# Fitting a nanobody to ribosomal protein bS16

A strand tyrosine stands out in this site on the target, small ribosomal subunit protein bS16, offering both a ring for packing and a hydroxyl for hydrogen bonding. Every structure here, like every gain, loss or tie, is estimated by computation rather than measured.

Target sequence: MSVKLRLVRMGKKKRPTYRVIAADARSPRDGRFIEVLGTYNPVTKVVVEADGTGPSSPADIKIDSEKALKWLRQGAQPTERVRKLLEISGTWDQFKGGSN

Starting nanobody: EVQLVESGGGVVQPGRSLRLSCAASGFTFSLYSMHWVRQAPGKGLEWIGNIDFLRDTLYNPSLKSLVTISRDDSTNTLYLQMNSLRAEDTAIYYCARGPLRVPGKPIGEFFSWGKGTLVTVSS

Modelled complex:
């Protein structure tokens, strides 16, 4: 069984959220998945405060590193988009370093 | 250190178009959400829009039809295309690296600003 790590777009068309999943590579992108590994919530609302300070709701990335490393070490292939999330969270460096 | 340098400002006539650039260094540009913000004379900051590392964009609804944000990760450059410029678009334009919440990392200092570039829309 070949496993891919990919994003599934959730939420509304104008306010997407994403789940990071492990799925069988033969499955359609909207098909069944094996496991949820994390979430990405983009900035969905930016209000510059009256004093000019930045956005009211920062982007949010949560990756379960234990689950993600398990799949990566078994040969699962992340899409480019998932790889970026793994790099941001530090999980990709942990995998490439070959450490526990 | 994070550096953001805007360029492309100047004096333009109403109705014309202008493209601003923001050169980024000191961080892995391709992994961050980037924003454009402007400040007109005597006014507060106005958020224009952003583009994230997945290249999804979000715009201020009042400006959506007038602006396009893009990025080139191979040259670490953020762009703002502005069309049909009006006198009220006269402002200092800033690029900024957006804040990012990641467990185990401090949030508050992810937001960095450039020095700005002046756009004057005048006959």
């Amino acid at each position: 069984m070949s496993v891919k790590l990919r994003l599934v777009r959730m939420g509304k068309k104008k306010r997407p959220t994403y789940r990071v999943i492990a799925a069988d590579a033969r499955s359609p992108r909207d098909g069944r998945f094996i496991e949820v590994l994390g979430t990405y919530n983009p900035v969905t609302k930016v209000v510059v405060e009256a004093d000019g300070t930045g956005p009211s709701s920062p982007a949010d990335i949560k990756i379960d590193s234990e689950k993600a490393l398990k799949w990566l070490r078994q040969g699962a292939q992340p899409t480019e988009r998932v790889r970026k999330l793994l790099e941001i969270s530090g999980t990709w460096d942990q995998f490439k370093g070959g450490s526990n | 250190e994070v550096q953001l340098v805007e360029s492309g400002g100047g004096v333009v006539q109403p109705g014309r178009s202008l493209r601003l650039s923001c050169a980024a260094s000191g961080f892995t540009f391709s992994l961050y959400s980037m924003h454009w913000v402007r400040q007109a004379p005597g006014k507060g900051l106005e958020w224009i829009g952003n583009i994230d590392f997945l290249r999804d964009t979000l715009y201020n609804p009042s400006l959506k039809s007038l602006v396009t944000i893009s990025r080139d990760d191979s040259t670490n450059t953020l762009y703002l295309q502005m069309n049909s410029l009006r006198a009220e678009d006269t402002a200092i334009y800033y690029c900024a690296r957006g804040p990012l919440r990641v467990p185990g990392k401090p949030i508050g200092e992810f937001f960095s600003w450039g020095k700005g570039t002046l756009v004057t829309v005048s006959s």

Numbering runs sequentially along each chain, without an antibody scheme. The binder's CDR2 loop meets that tyrosine, Tyr40, while CDR1 lies against the target's helix around Ile88 and CDR3 follows its strand from Ala59 to Lys62. Each round mutates the template, meaning the best design so far, and all mutations are in the binder.

## Round 1

Q: What do Asp52→Met in CDR2 and Arg101→Tyr in CDR3 do together?

A: They bring a large predicted loss. In the template, Asp52 hydrogen-bonds to target Tyr40, while Arg101 pairs its backbone with target Ala59 and Ile61 and rests against Pro58 and Asp60. The variant cannot be placed reliably, and neither mutation can be blamed alone.

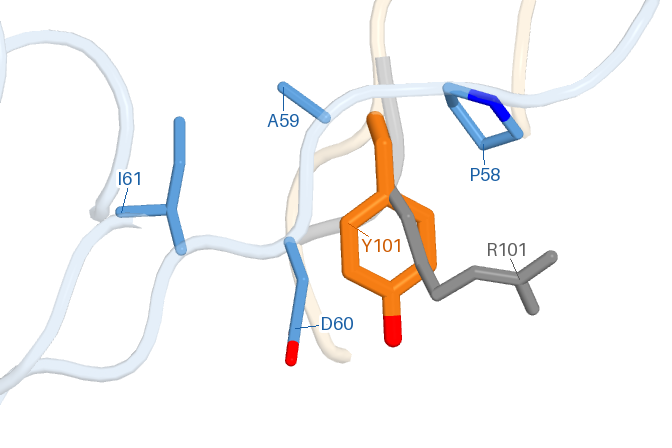
Arg101→Tyr beside target Pro58, Ala59, Asp60 and Ile61, with the old side chain gray, the new one orange and target residues blue. Each close-up shows one of several predicted models, with close polar atoms joined by dashes; some don't hold up in repeat predictions, and the text doesn't count them.

## Round 2

Q: How does Leu54→Glu in CDR2 fare?

A: It is far inferior by the score. Leucine nestles among target Leu7, Tyr18, Tyr40 and Arg81, whereas the glutamate variant finds no dependable position. Burying a charge in these largely nonpolar surroundings probably costs more than the arginine can repay.

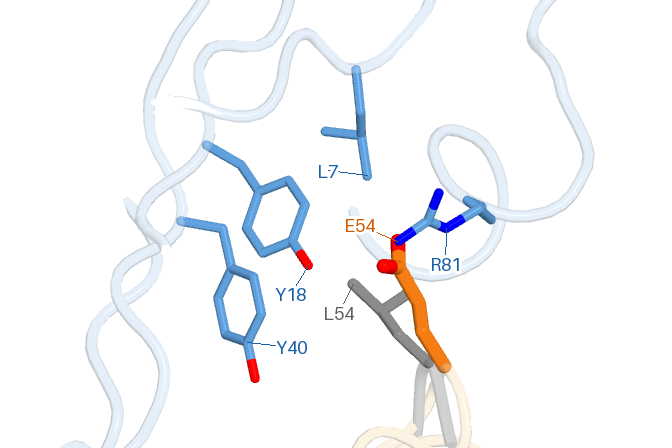
Leu54→Glu, overlaid on the template's pose, among target Leu7, Tyr18, Tyr40 and Arg81.

## Round 3

Q: What follows from Phe111→Ile in CDR3?

A: It is predicted to be tolerated, with no gain, so the template stays. Phenylalanine touches target Gly54; isoleucine makes no lasting contact. The binder's neighbouring Phe110 now reaches Gly54, which may compensate.

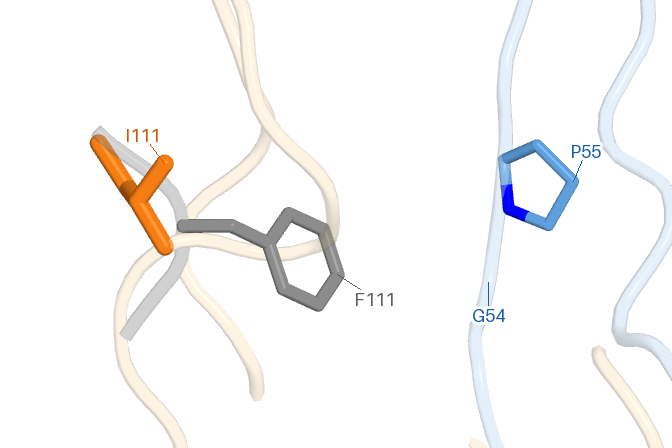
Phe111→Ile near target Gly54 and Pro55.

## Round 4

Q: What happens with Leu54→Asn?

A: The predicted loss is large. Leucine's packing against target Leu7, Tyr18, Tyr40 and Arg81 gives way to an uncertain binding arrangement. Since asparagine is neutral, charge alone cannot explain both results at this position; losing hydrophobic surface is the likelier common cause.

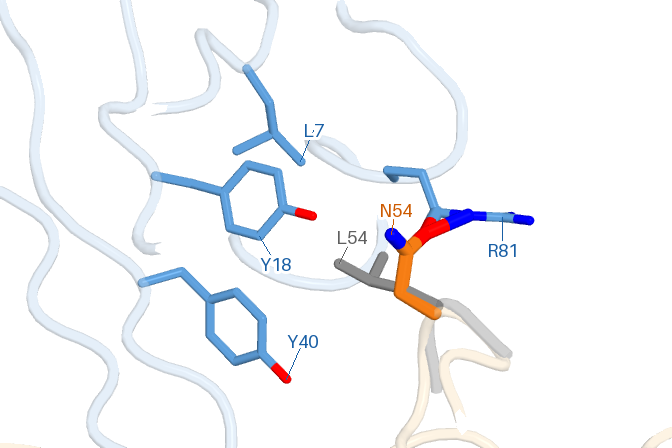
Leu54→Asn with target Leu7, Tyr18, Tyr40 and Arg81.

## Round 5

Q: How do Leu31→Gln and His35→Gln, both in CDR1, compare with the template?

A: The pair is inferior by the score. Leu31 lies against target Lys84, Glu87 and Ile88; Gln31 keeps Ile88 and hydrogen-bonds to Glu87, but leaves Lys84. Position 35 only grazes the target with either residue. New polar contacts may not repay the lost packing, though the two mutations' effects cannot be separated.

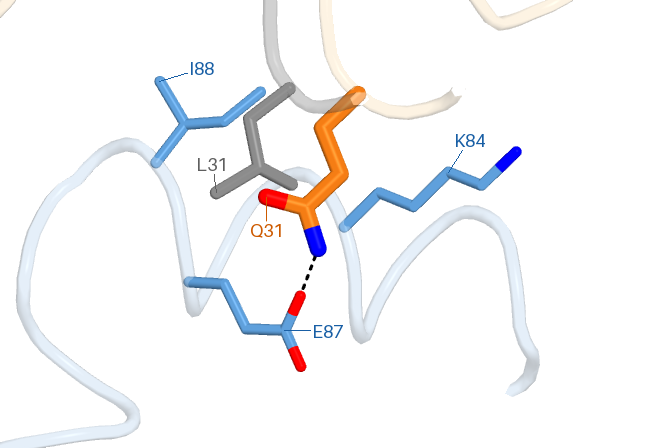
Leu31→Gln beside target Lys84, Glu87 and Ile88.

## Round 6

Q: What is the effect of Leu58→Tyr in CDR2?

A: It is a predicted gain and enters the template. Leucine reaches only target Thr44, whereas tyrosine also covers Pro16 and Pro42. Aromatic rings sit well against prolines, which plausibly explains the benefit. Elsewhere, binder Asp56 gains a salt bridge to target Arg81 and binder Asn50 bonds to the backbone of target Val43, although some packing is lost.

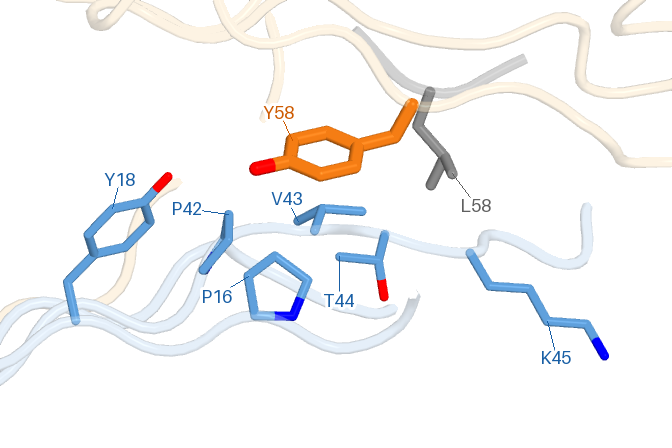
Leu58→Tyr with target residues including Pro16, Pro42 and Thr44.

## Round 7

Q: Where does Pro103→Asn in CDR3 leave the design?

A: It is superior by the score and becomes the template. Proline leans on target Lys62. Asparagine instead forms a backbone-to-backbone hydrogen bond with target Ile61 and also bonds to the backbone of Ile63. Unlike proline, it has a backbone NH and a side-chain amide, which seem to extend the pairing along this strand.

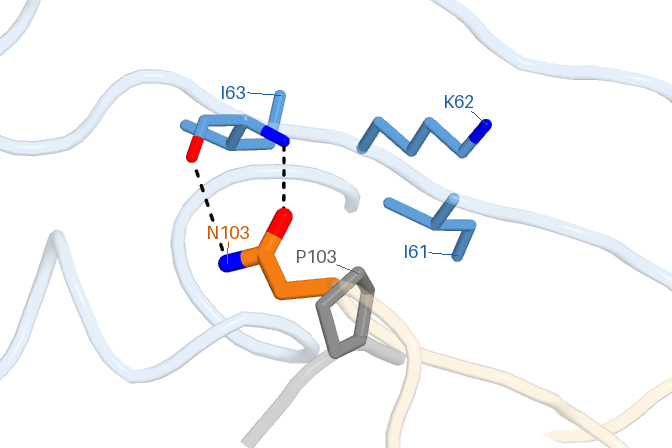
Pro103→Asn beside target Ile61, Lys62 and Ile63.

## Round 8

Q: What comes of combining Phe53→Arg and Leu54→Trp in CDR2?

A: The combination is predicted to be severely damaging. Arg53 hydrogen-bonds to target Tyr40 but gives up phenylalanine's packing on Ile61, Lys84, Leu85 and Ile88. Trp54 keeps target Tyr40 and Arg81 and adds Leu7, Tyr18 and Leu85, yet binder Asp52 and Asp56 lose their bonds to the two tyrosines. Buried charge, crowding or both could be responsible.

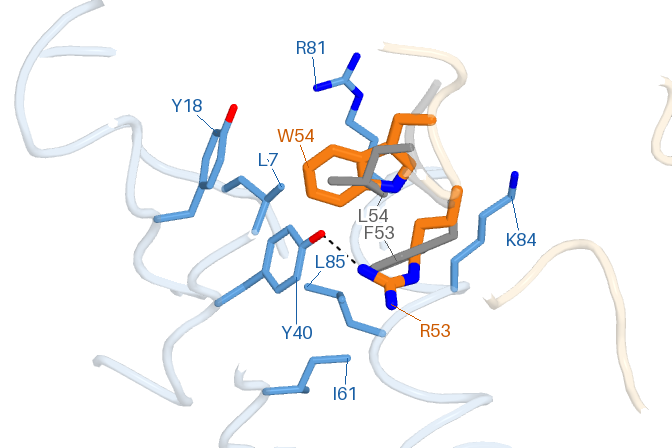
Phe53→Arg and Leu54→Trp among target residues including Tyr18, Tyr40, Ile61 and Leu85.

## Round 9

Q: How does CDR3 respond to Asn103→Phe with Phe111→Trp?

A: The variant is far inferior by the score. Phe103 retains the backbone bond to target Ile61 but trades the Ile63 hydrogen bond for packing on Lys62 and Ile63. Trp111 still touches target Val46 and Gly54, and now bonds to the backbone of Pro55. The missing Ile63 bond is a suspect, but tryptophan may contribute too.

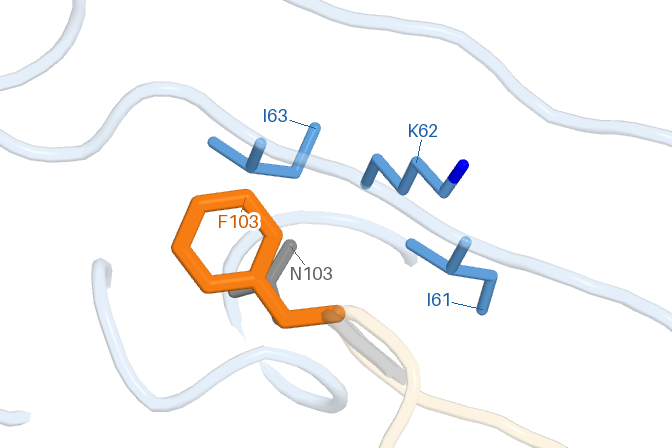
Asn103→Phe beside target Ile61, Lys62 and Ile63.

## Round 10

Q: What does adding a hydroxyl through Phe53→Tyr do?

A: It leaves the design about level by the score and is not kept. The ring stays on target Tyr40, Lys84 and Leu85, loses Ile61 and Ile88, and gains packing and a hydrogen bond at Arg81. These exchanges appear to cancel.

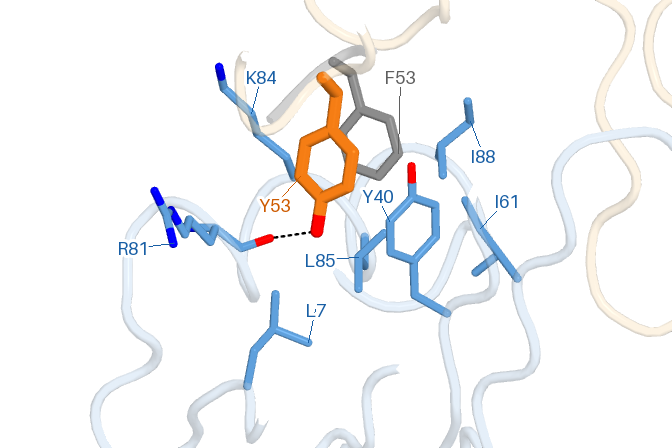
Phe53→Tyr among target residues including Tyr40, Arg81, Lys84 and Leu85.

## Round 11

Q: What results from Asn103→Gly?

A: The result is a predicted loss. Glycine preserves the backbone pairing with target Ile61 but has no side chain to bond to Ile63. This single mutation suggests that asparagine's amide contributes something beyond the removal of proline, although glycine's flexibility may also matter.

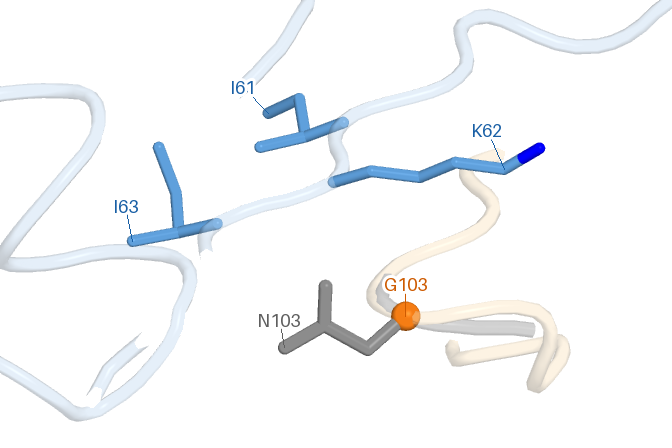
Asn103→Gly beside target Ile61, Lys62 and Ile63.

## Round 12

Q: How do Phe53→Asp in CDR2 and Val102→Gln in CDR3 fare together?

A: They are predicted to be highly damaging, and no trustworthy complex emerges. In the template, Phe53 sits among target Tyr40, Ile61, Lys84, Leu85 and Ile88, while Val102 touches target Ser89. Aspartate probably suits that oily patch poorly, but its effect is not isolated.

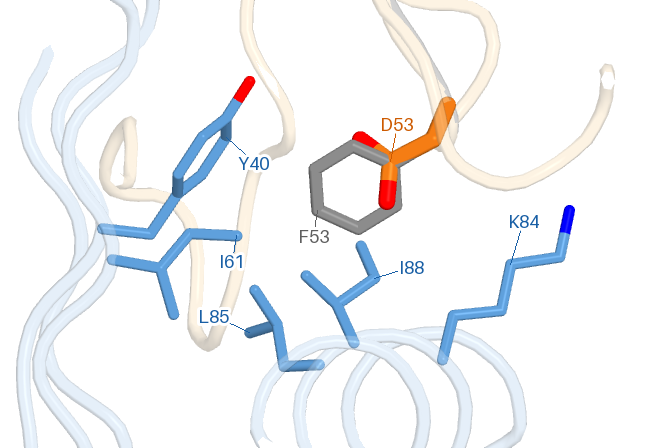
Phe53→Asp, overlaid on the template's pose, among target Tyr40, Ile61, Lys84, Leu85 and Ile88.

## Round 13

Q: What does Val102→Trp do by itself?

A: It makes the design inferior by the score. Tryptophan keeps valine's contact with target Ser89 and adds Ile61 and Ile63. The contacts do not explain the loss: touching more of the target need not help.

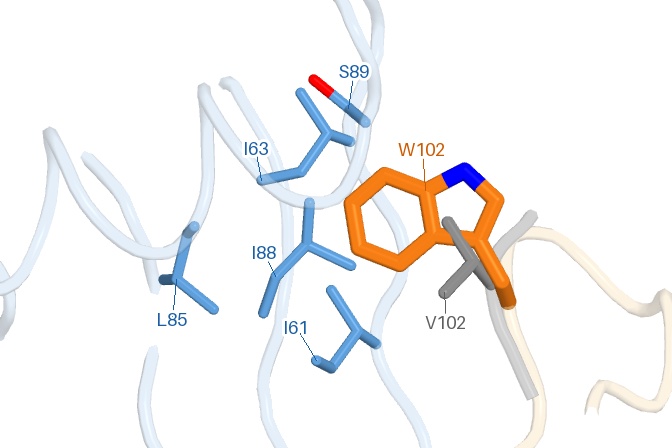
Val102→Trp with target residues including Ile61, Ile63 and Ser89.

## Round 14

Q: What happens when Leu31→His in CDR1 accompanies Phe53→Val in CDR2?

A: The pair is predicted to be advantageous, and both enter the template. Histidine touches target Ile88 as leucine does, while the smaller valine retains only Tyr40 and Ile88. Binder Ser30 gains a hydrogen bond to target Lys84, binder Leu54 reaches target Leu85, and binder Arg101 forms a salt bridge with target Asp60. Binder Asp73 loses its bridge to Lys84. The loops may settle more comfortably, but neither mutation earns the credit alone.

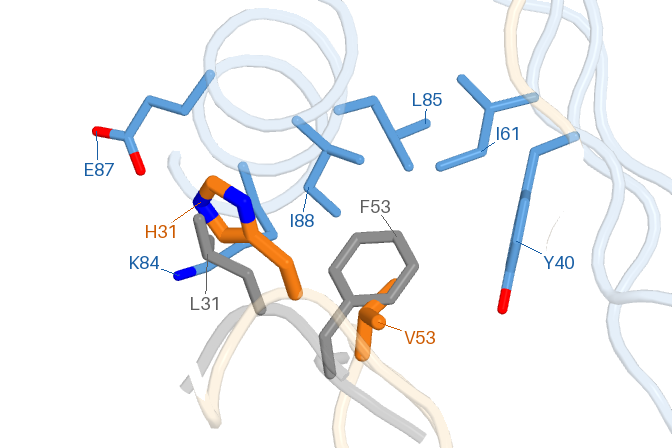
Phe53→Val and Leu31→His near target residues including Tyr40, Lys84 and Ile88.

## Round 15

Q: What is the outcome of Ser30→Thr in CDR1 with Leu100→Asn in CDR3?

A: No clear gain or loss is predicted, and the template stands. Threonine loses serine's hydrogen bond to target Lys84, and asparagine only brushes the strand where leucine packs against target Ala59 and Ile61. These thinner contacts do not account for the tie.

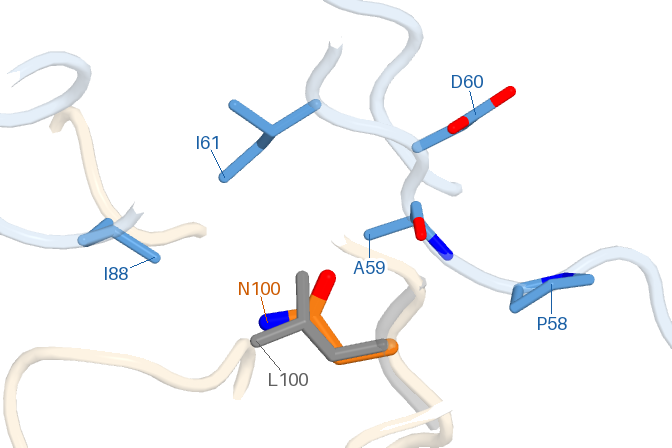
Leu100→Asn near target Pro58, Ala59, Asp60, Ile61 and Ile88.

## Round 16

Q: How do Asn50→Val in CDR2 and Arg101→Asn in CDR3 perform?

A: They are predicted to be tolerated, without benefit, and are not carried forward. Val50 gives up the hydrogen bond to the backbone of target Val43. Asn101 loses the salt bridge to target Asp60 but keeps the backbone pairing with Ala59 and Ile61, which may matter more than the charge.

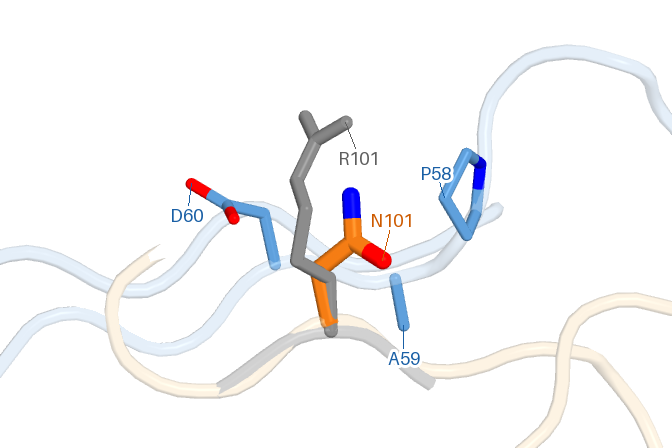
Arg101→Asn beside target Pro58, Ala59 and Asp60.

## The resulting design and what the target wants

The best design is the template from round 14, carrying Leu31→His, Phe53→Val, Leu58→Tyr and Pro103→Asn. It is far superior to the start by the score, and its interface is modelled with confidence.

Final sequence: EVQLVESGGGVVQPGRSLRLSCAASGFTFSHYSMHWVRQAPGKGLEWIGNIDVLRDTYYNPSLKSLVTISRDDSTNTLYLQMNSLRAEDTAIYYCARGPLRVNGKPIGEFFSWGKGTLVTVSS

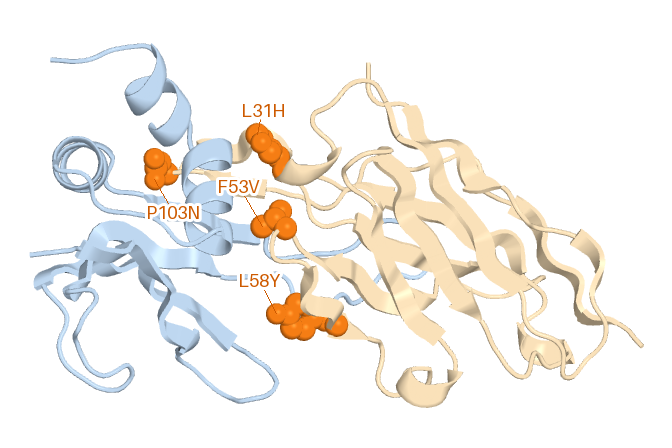
The final complex, with the target pale blue, the binder pale orange and side chains that differ from the start as orange spheres.

In CDR2, the predictions favor hydrophobic packing around target Tyr40: leucine at binder position 54 and an uncharged side chain at 53, where valine does best when paired with His31. Binder Asp52 and Asp56 border this patch with hydrogen bonds to target Tyr40 and Tyr18, and tyrosine at 58 covers target Pro16 and Pro42.

In CDR3, they favor backbone pairing through binder positions 99, 101 and 103 with target Ala59 and Ile61, plus an asparagine at 103 to reach the backbone of Ile63. Binder positions 30, 50, 100, 101 and 111 each accept at least one alternative.

The predictions argue against glutamate or asparagine at 54, tryptophan at 102 and removing the amide at 103. Charge at 53 also looks worth avoiding, although that evidence comes only from paired mutations.